Engineer: The site centres on a glycine just past the end of a helix, where the lack of a side chain leaves the backbone open. The target is a DUF3168 domain-containing protein from an unclassified Rhodococcus: MTFPDVLALLCESMTAELGVRTVTDLPPDFTPPIIQVVTIDDIPRDKPFNGRHLRTTVSVDVLYFGLKSGPDPLADLRALAERGSDWLNNWRADGIVVDERTRPVRRPDYNPKVLRYGGVVDFLCKPL

The starting binder is an antibody Fv: VH: QVQLKQSDAELVKPGASVKISCKASGYTFTDAVYHWVKQKPEQGLDWIGYIDPDGGDIKYNEKFKDKVTLTADKSSSTASMHLNSLTSEDSAVYFCKRVYLQEQYWGQGTTLTVSS VL: DILMTQSHKFMSTSVGDRVSITCKASQDVHNNLAWYQQKPGRSPKVLIYSASTRDTGVPDRFTGSGSGTDFTLTISNVQSEDLTDYFCQQLYRSPFTFGVGTKLELK

Predicted structure:
């Protein structure tokens, strides 16, 4: 029995179903829109049984990147982030319970060419 | 206003290769993910794969991995599917589909006929 | 691969009736299911995604229900333009497989 690979499942499912490229590592020449999923923490929630944990919370920072172009680029980014949040709250997968910790809000980015929103999602995981 | 236009029907001989194209208009090509679907004349649908046009992230149905190559050309807003080593089993209608924020737009389909 | 089964290839109905088309997954796909309508010679059109969410512009007479392995598309007050083909597709795990379709015919 192994814990589900939350980031791999998330990247595949969001890309295919939401229709926005979702990655763990931003490519150097990416073009928004893109979603980045970054593990913040992976915290055991139980005492080990037979040397293994049976419950963990994987906390993921979900980062939405938007273009600085078009008539209202911040509105477009908010829409992307809201649709991404809605999708995540309705997403179901084996051994994973989704619990949105924070709604997406504007996040400063060191790269002045991108607009970014971010929200934290907890994935309560059990072995399959 | 939002359109996906696929290339014209193809009649080809076994062993040849073919390229089926899907040109997007009325929206930004790189915003979305493009799926390809095969439909046999007796109505079965097979998911072939998808491509993200920015960076070329591609997922294939293992069934088609050796048959199909997906590409995207940002400058022409065109997603393409290359089929190689054609046989009569490849005769079908092929669709492209654009997905963005769960909204779907389908191309009109391209009929491929492989005849010896 | 997850097998999607639509048990009835053909179903007969009359205009104004209520009809339910079923789709069964070979394993739990949770709510990751879409329903499509396809008219002869045309491309598929999505009706329902996430098992029960209607796509923009889809009439209220189309209702998706179910989760896990058993899914239903219900058409209330069937119209003549509804007498066509319907497919389900799971979007849980690649390959994202389709059902073989159900053709809705005039009784």
């Amino acid at each position: 029995m192994t814990f589900p690979d939350v980031l791999a499942l998330l990247c595949e499912s969001m890309t295919a179903e939401l229709g926005v490229r979702t990655v763990t590592d931003l490519p150097p020449d990416f073009t928004p829109p893109i979603i980045q999923v970054v593990t913040i923490d992976d915290i055991p929630r139980d005492k080990p049984f037979n040397g293994r944990h049976l419950r963990t919370t994987v906390s993921v920072d979900v980062l939405y990147f938007g273009l600085k172009s078009g008539p209202d680029p911040l509105a477009d980014l908010r829409a992307l982030a809201e649709r991404g949040s809605d999708w995540l709250n309705n997403w179901r997968a084996d051994g994973i319970v989704v619990d949105e910790r924070t709604r997406p809000v504007r996040r400063p980015d060191y790269n002045p060419k991108v607009l970014r929103y971010g929200g934290v999602v907890d994935f309560l995981c059990k072995p399959l | 206003q939002v359109q996906l236009k696929q290339s014209d029907a193809e009649l080809v001989k076994p062993g040849a290769s073919v390229k089926i194209s899907c040109k997007a208009s009325g929206y930004t090509f790189t915003d979305a993910v493009y799926h390809w679907v095969k439909q046999k004349p007796e109505q079965g649908l097979d998911w072939i794969g998808y491509i993200d046009p920015d960076g070329g992230d591609i997922k294939y149905n293992e069934k088609f991995k050796d048959k199909v190559t997906l590409t995207a050309d940002k400058s022409s807003s065109t997603a393409s599917m290359h089929l190689n080593s054609l046989t009569s089993e490849d005769s079908a209608v092929y669709f492209c589909k654009r997905v963005y924020l769960q909204e779907q737009y389908w191309g009109q389909g391209t009929t491929l006929t492989v005849s010896s | 691969d997850i097998l999607m089964t639509q048990s009835h290839k053909f179903m007969s109905t009359s205009v104004g009736d209520r009809v339910s088309i079923t789709c069964k997954a070979s394993q739990d796909v949770h709510n990751n299911l879409a329903w499509y309508q396809q008219k002869p010679g045309r491309s598929p059109k999505v009706l329902i995604y996430s098992a029960s969410t209607r796509d923009t512009g889809v009439p209220d007479r189309f209702t998706g229900s179910g989760s896990g392995t058993d899914f239903t598309l219900t058409i209330s007050n069937v119209q003549s333009e509804d007498l066509t083909d319907y497919f389900c597709q799971q979007l849980y795990r690649s390959p994202f497989t389709f059902g073989v379709g159900t053709k809705l015919e005039l009784k």

How do they meet?

Analyst: All structures here are modelled, and every verdict on binding is computed from them, not measured. Binder residues carry HC or LC for heavy or light chain, target residues have no prefix, and numbering is sequential along each chain.

That glycine, G19, lies against HC V33 and HC V99. HC L101 and HC Q102 hydrogen-bond to L18, backbone to backbone, while HC D52 and HC D57 form salt bridges with R21. The light chain covers part of the helix and the stretch from N90 to D94.

Engineer: Where does HC D57->W + LC N32->L land relative to the start?

Analyst: Far below it in the predictions, so the start remains the running best. HC W57 lies against R21, V23 and P27 but gives up the salt bridge. LC L32 trades a hydrogen bond to the R92 backbone for contact with W87 and W91, and LC Y92 loses its bond to the D94 backbone. The new packing apparently cannot repay the lost polar contacts, though neither edit can be blamed alone.

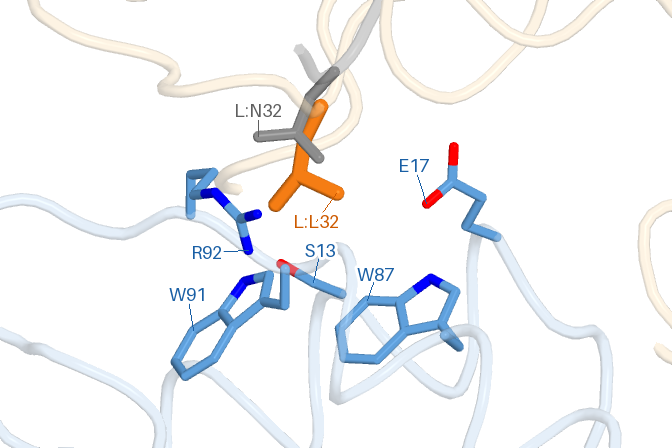
LC N32->L near S13, E17, W87, W91 and R92, with the old side chain gray, the new one orange and target residues blue. In every panel, a dashed line is a polar contact in that particular model; only those that persist from model to model count as bonds in the text.

Engineer: Would HC F29->T + LC Y92->K strengthen the grip?

Analyst: Yes, predicted binding strengthens, and this becomes the running best. LC Y92 rested on A93 and bonded to the D94 backbone, whereas the lysine forms a salt bridge with D94. HC position 29 has no steady contact either way, and HC D54 loses contacts with R21 and T31. The charge pair is a plausible cause, but the edits are not separated.

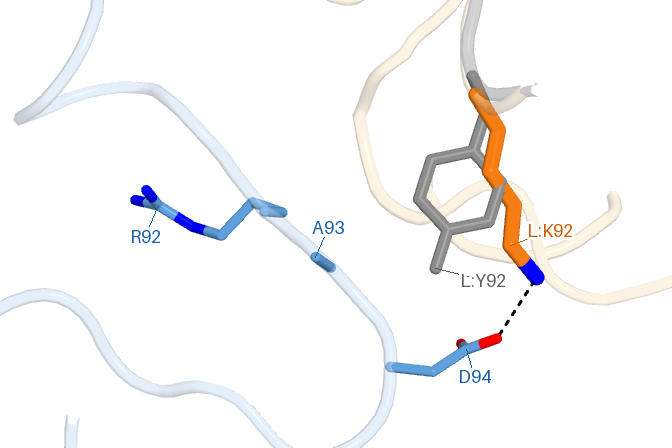
LC Y92->K beside R92, A93 and D94.

Engineer: Would HC D31->N + LC S94->T make binding worse or better?

Analyst: Better, as modelled, and both carry forward. HC N31 keeps the contact with P33 and adds hydrogen bonds to the backbone of T31 and P33. Its amide can donate to carbonyls, as a charged aspartate cannot. HC K74 also gains a bond to T31, while LC T94 loses serine's bond to E12 and only grazes it. The gains near T31 may outweigh that loss.

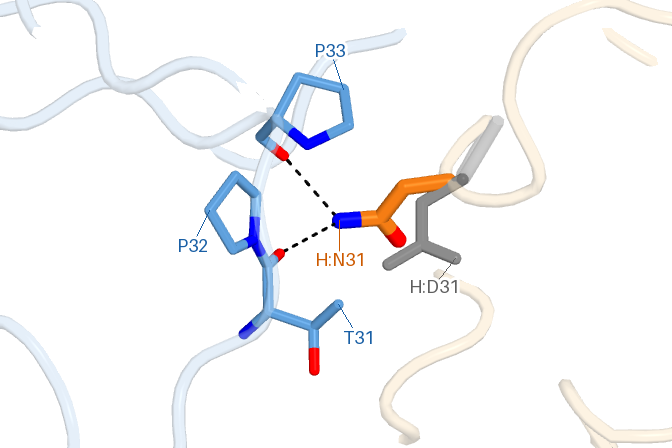
HC D31->N beside T31, P32 and P33.

Engineer: Is HC Y100->M + LC Y49->I going to bind worse?

Analyst: Yes, far worse by prediction, so neither is kept. Methionine touches V20 and P33 just as tyrosine did, and LC position 49, in the framework, has no steady contact before or after. HC K74 stops resting on T31, but the contacts do not explain so large a drop.

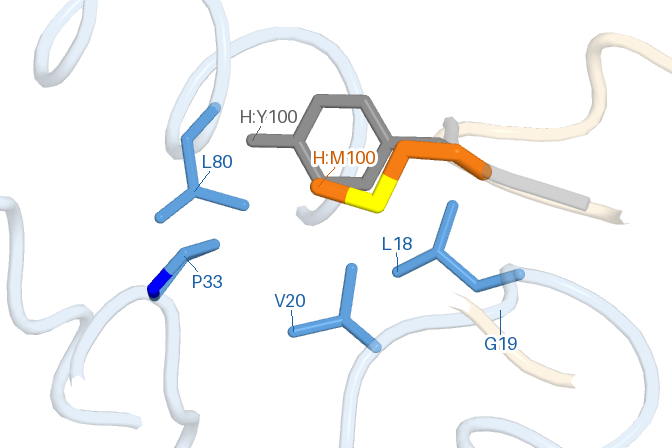
HC Y100->M among L18, V20, P33 and L80.

Engineer: Where does HC V99->I land relative to the running best?

Analyst: On par in the predictions, so valine stays. Both side chains sit against G19 from the third heavy-chain loop. There seems to be room for an extra carbon, but nothing new for it to reach.

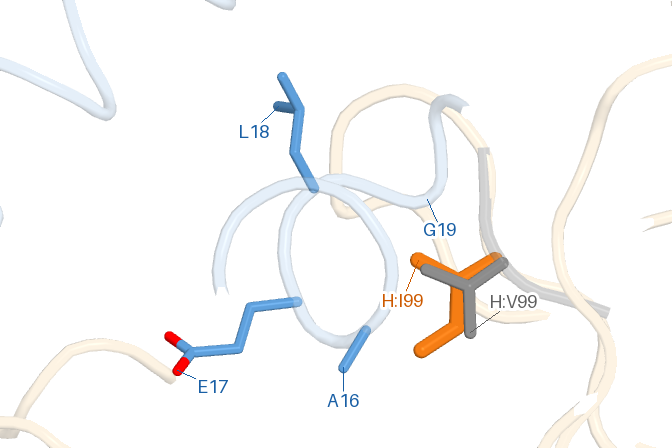
HC V99->I beside A16, E17, L18 and G19.

Engineer: Would HC V99->S + LC T94->H tighten the hold?

Analyst: No, predicted binding is far weaker, and both are dropped. HC V99 covered G19 and LC T94 brushed E12, but this design cannot be placed reliably, so its contacts are unknown. Lost nonpolar cover or a bulky histidine could each be responsible.

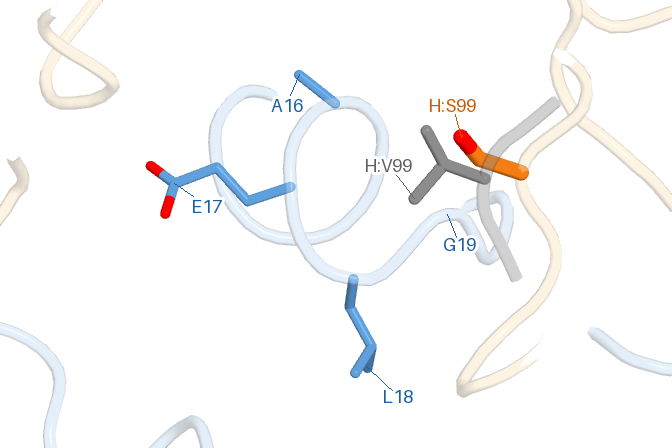
HC V99->S laid onto the earlier design's pose, near A16 through G19.

Engineer: Would HC P53->S make this a worse binder or a better one?

Analyst: A better one, by prediction, and it is the new running best. Neither residue has a steady target contact, so contacts do not explain the gain. Removing proline's backbone constraint might help the second heavy-chain loop settle, since neighbouring HC D52 pairs with R21.

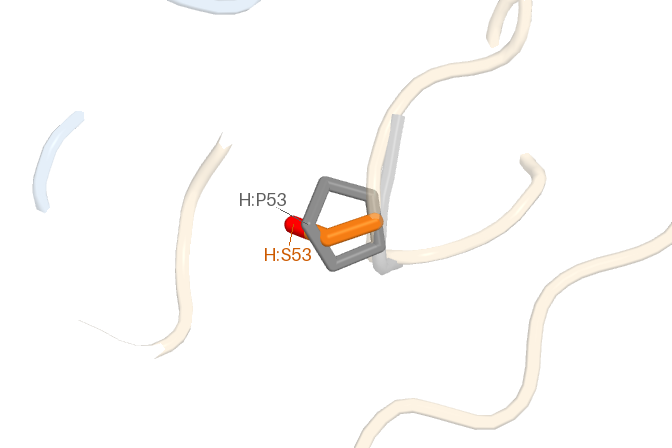
HC P53->S, with no target residue close enough to be drawn.

Engineer: Is HC G56->P going to bind worse?

Analyst: No, about equally as computed, and glycine stays. Proline rests on R21, which glycine only skimmed, while HC L101 loses its packing against L18. The gain and loss may cancel.

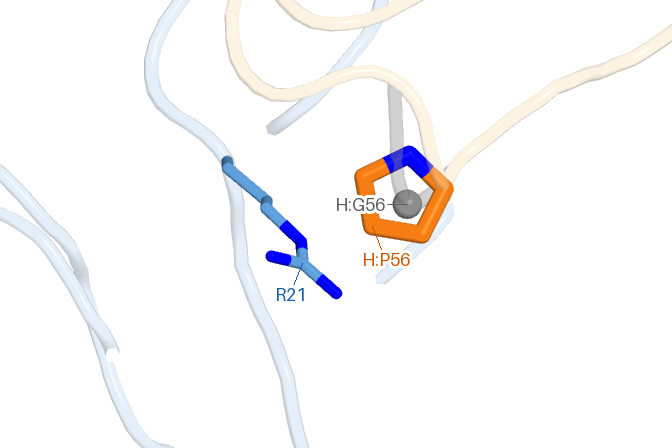
HC G56->P beside R21.

Engineer: Where does LC N32->I + LC F96->L land?

Analyst: Below the running best in predicted binding, so it is set aside. LC I32 meets E17, W87 and W91 but loses the R92 backbone bond, and LC L96 hardly reaches A16, which phenylalanine covered. LC H30 shifts from R92 toward L9 and W91, and HC G56 gains a bond to R21, while HC N31 loses its T31 bond and HC L101 its L18 packing. Both designs with a nonpolar LC residue 32 fall back, suggesting that asparagine's bond matters, though each carries a second edit.

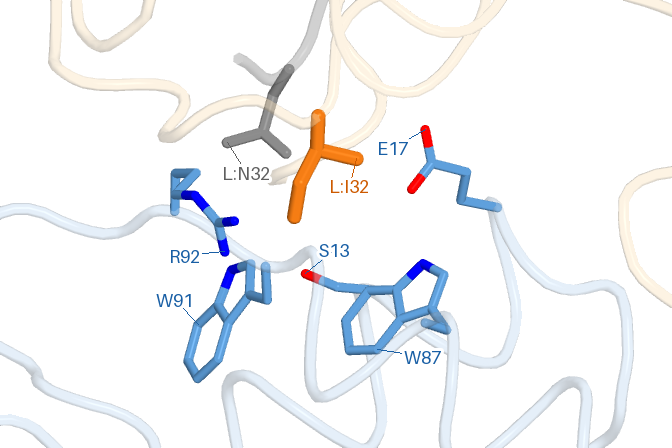
LC N32->I near E17, W87, W91 and R92.

Engineer: Would HC Y100->N strengthen the grip?

Analyst: No, it weakens the modelled grip, and tyrosine stays. The ring lay against V20 and P33, whereas asparagine only grazes L18, G19 and V20. HC L101 also loses its L18 packing. A short polar side chain seems unable to span this nonpolar patch.

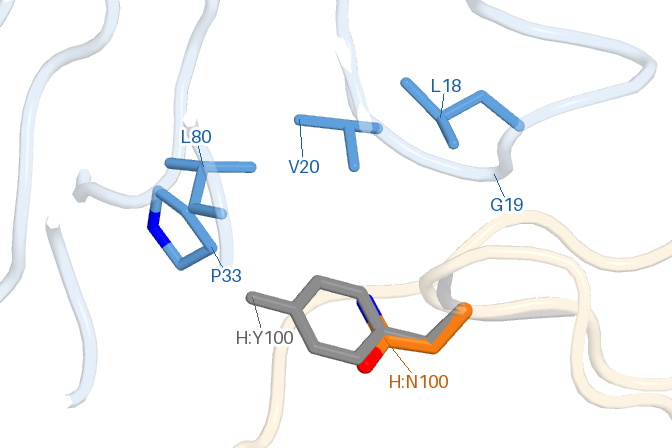
HC Y100->N among L18, G19, V20 and P33.

Engineer: Would HC D54->Y make binding worse or better?

Analyst: Neither, by prediction, so it is not kept. Aspartate is by now only in glancing contact with R21 and T31. Tyrosine settles against T31, but covering that small polar residue apparently adds little.

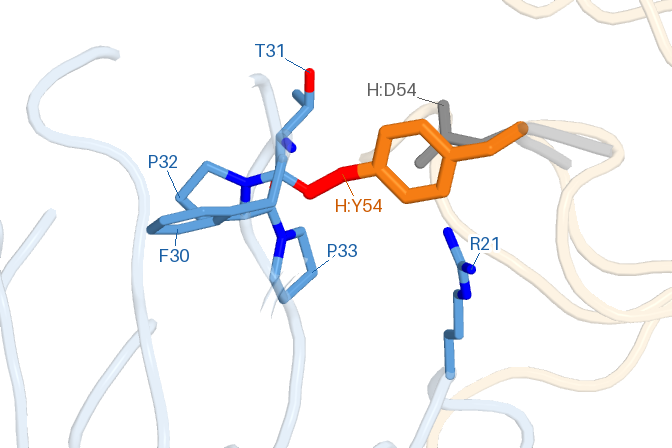
HC D54->Y near R21, F30, T31 and P33.

Engineer: Is HC Q102->R going to bind worse?

Analyst: No, it is expected to bind about equally, and glutamine stays. Arginine keeps the backbone bond to L18 but loses the packing against L18 and W87, and HC L101 stops packing against L18 too. The main-chain bond, which either residue can supply, may be what counts here.

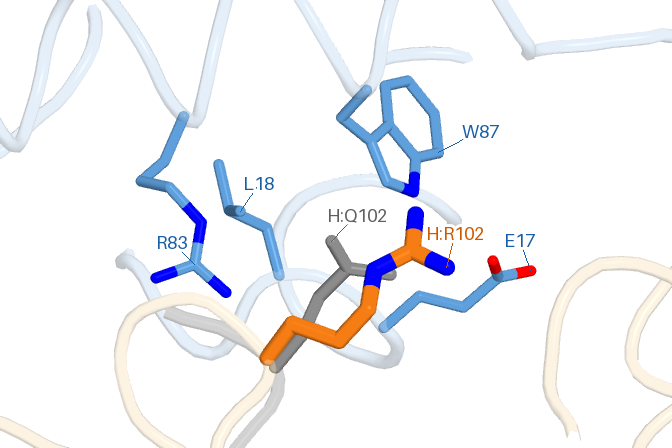
HC Q102->R near E17, L18, R83 and W87.

Engineer: Where does HC V33->A + LC S50->L land relative to the running best?

Analyst: Far below it as modelled, and both are dropped. HC V33 covered T15 and G19, but alanine reaches only G19. LC L50 meets N90, where serine had no steady contact. A gap over T15 could be costly, as could leucine against a polar amide, and this design cannot distinguish them.

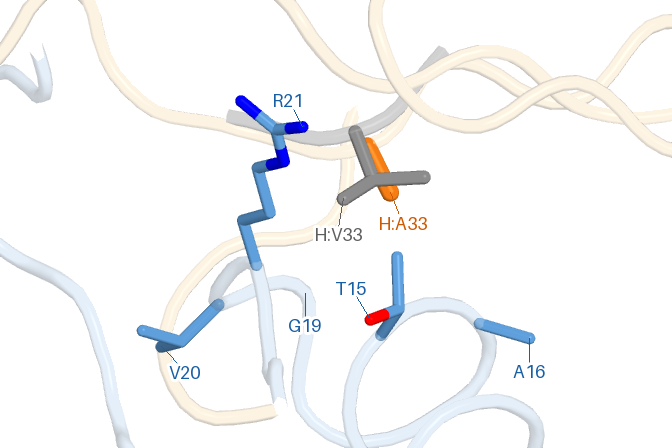
HC V33->A near T15, A16, G19 and V20.

Engineer: Would HC Y100->P + LC T94->A strengthen binding?

Analyst: No, predicted binding is far weaker, so the running best stands. No dependable arrangement emerges to compare with the old contacts at V20, P33 and E12. Proline removes the aromatic ring and constrains the backbone beside the residues that bond to L18, which may disrupt the loop, but the light-chain edit could contribute.

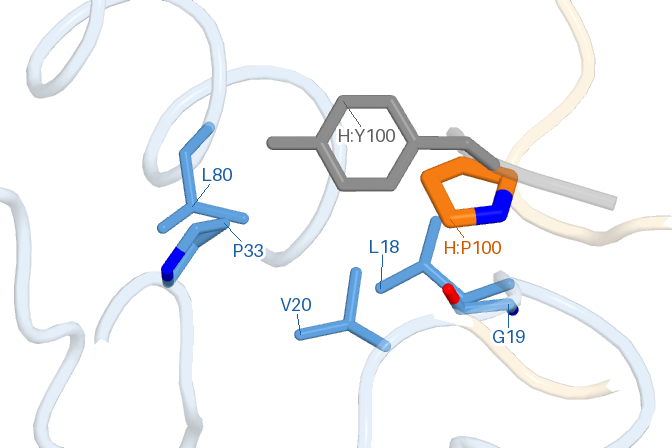
HC Y100->P laid onto the earlier design's pose, near L18, V20 and P33.

Engineer: Would HC K59->R leave the binder worse or better?

Analyst: Neither in the predictions, and lysine stays. It lay against E12, and arginine makes a salt bridge there. Charged groups must shed water to pair, which may be why a new bridge need not bring a gain.

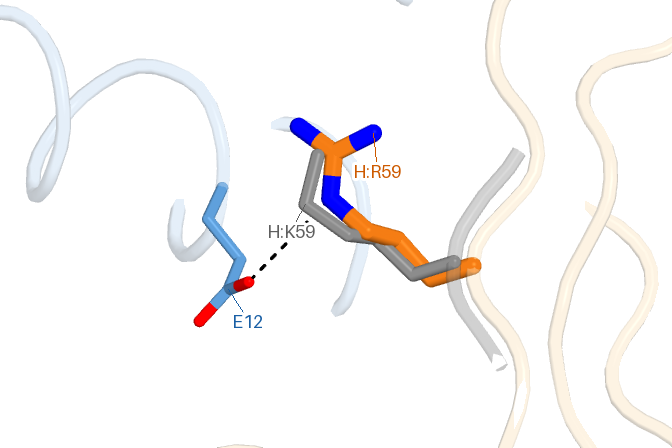
HC K59->R beside E12.

Engineer: Is HC Y50->K + HC V99->T going to bind worse?

Analyst: Yes, far worse as computed, and neither is kept. HC K50 pairs with E12 and still touches A16, but loses tyrosine's contact with T15. HC T99 sits on G19 as valine did, with a hydroxyl replacing a methyl. Both edits make the cover over the helix end more polar, which may be the cost, though their shares are unknown.

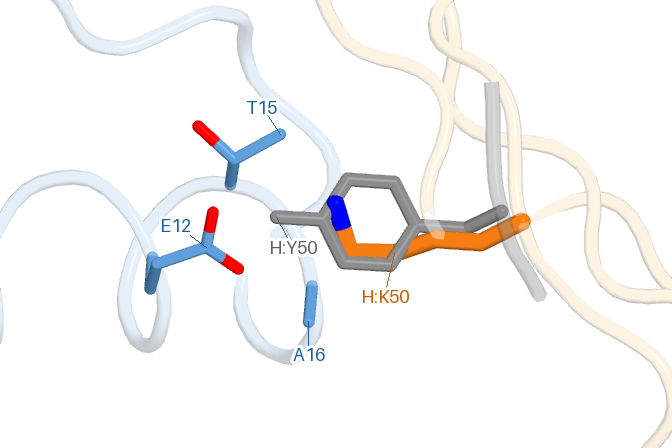
HC Y50->K beside E12, T15 and A16.

Engineer: Where does HC V33->T land?

Analyst: On par with the running best by prediction, so valine stays. Threonine keeps the contacts with T15 and G19 and adds a hydrogen bond to the T15 backbone, while HC L101 loses its L18 packing. Polarity may be tolerated here because the branched shape survives and the hydroxyl finds a partner.

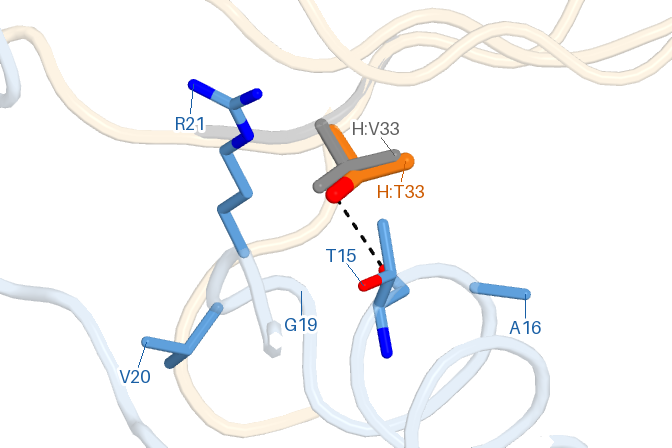
HC V33->T near T15, A16, G19 and V20.

Engineer: Which design comes out best overall?

Analyst: The one carrying HC F29->T + HC D31->N + HC P53->S + LC Y92->K + LC S94->T. It is predicted to bind far better than the start, with a confidently modelled interface: VH: QVQLKQSDAELVKPGASVKISCKASGYTTTNAVYHWVKQKPEQGLDWIGYIDSDGGDIKYNEKFKDKVTLTADKSSSTASMHLNSLTSEDSAVYFCKRVYLQEQYWGQGTTLTVSS VL: DILMTQSHKFMSTSVGDRVSITCKASQDVHNNLAWYQQKPGRSPKVLIYSASTRDTGVPDRFTGSGSGTDFTLTISNVQSEDLTDYFCQQLKRTPFTFGVGTKLELK

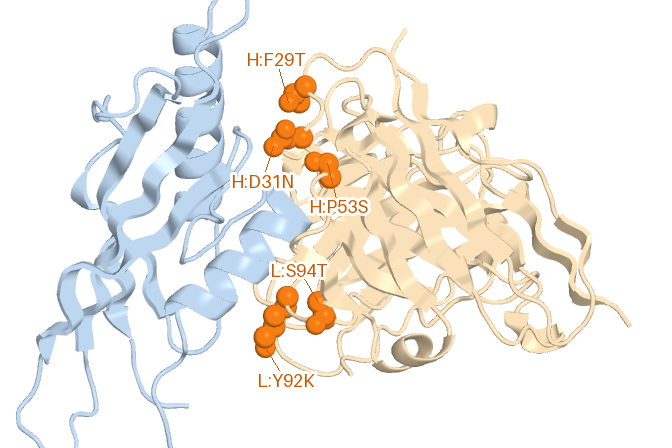
The whole final complex, with the target pale blue, the binder pale orange and side chains that differ from the start as orange spheres.

Engineer: What does this target want from a binder?

Analyst: The predictions favor close packing over the helix end, together with hydrogen bonds to exposed backbone. HC Y50, HC H35 and LC F96 set rings against A16. G19 suits branched side chains, valine or threonine at HC 33 and valine or isoleucine at HC 99. HC 100 does best with tyrosine across V20 and P33, while the backbones of HC 101 and HC 102 hold L18.

Around that centre, the favored designs have an amide at HC 31 for the T31 and P33 backbone, asparagine at LC 32 for the R92 backbone, lysine at LC 92 for D94, and aspartates at HC 52 and HC 57 beside R21. Serine is favored over proline at HC 53, even without touching the target.

The predictions argue against a short polar residue at HC 100. Less certainly, since those edits come in pairs, they also argue against shrinking the side chains over G19, putting a charge at HC 50, and trading the polar contacts at LC 32 or HC 57 for nonpolar bulk.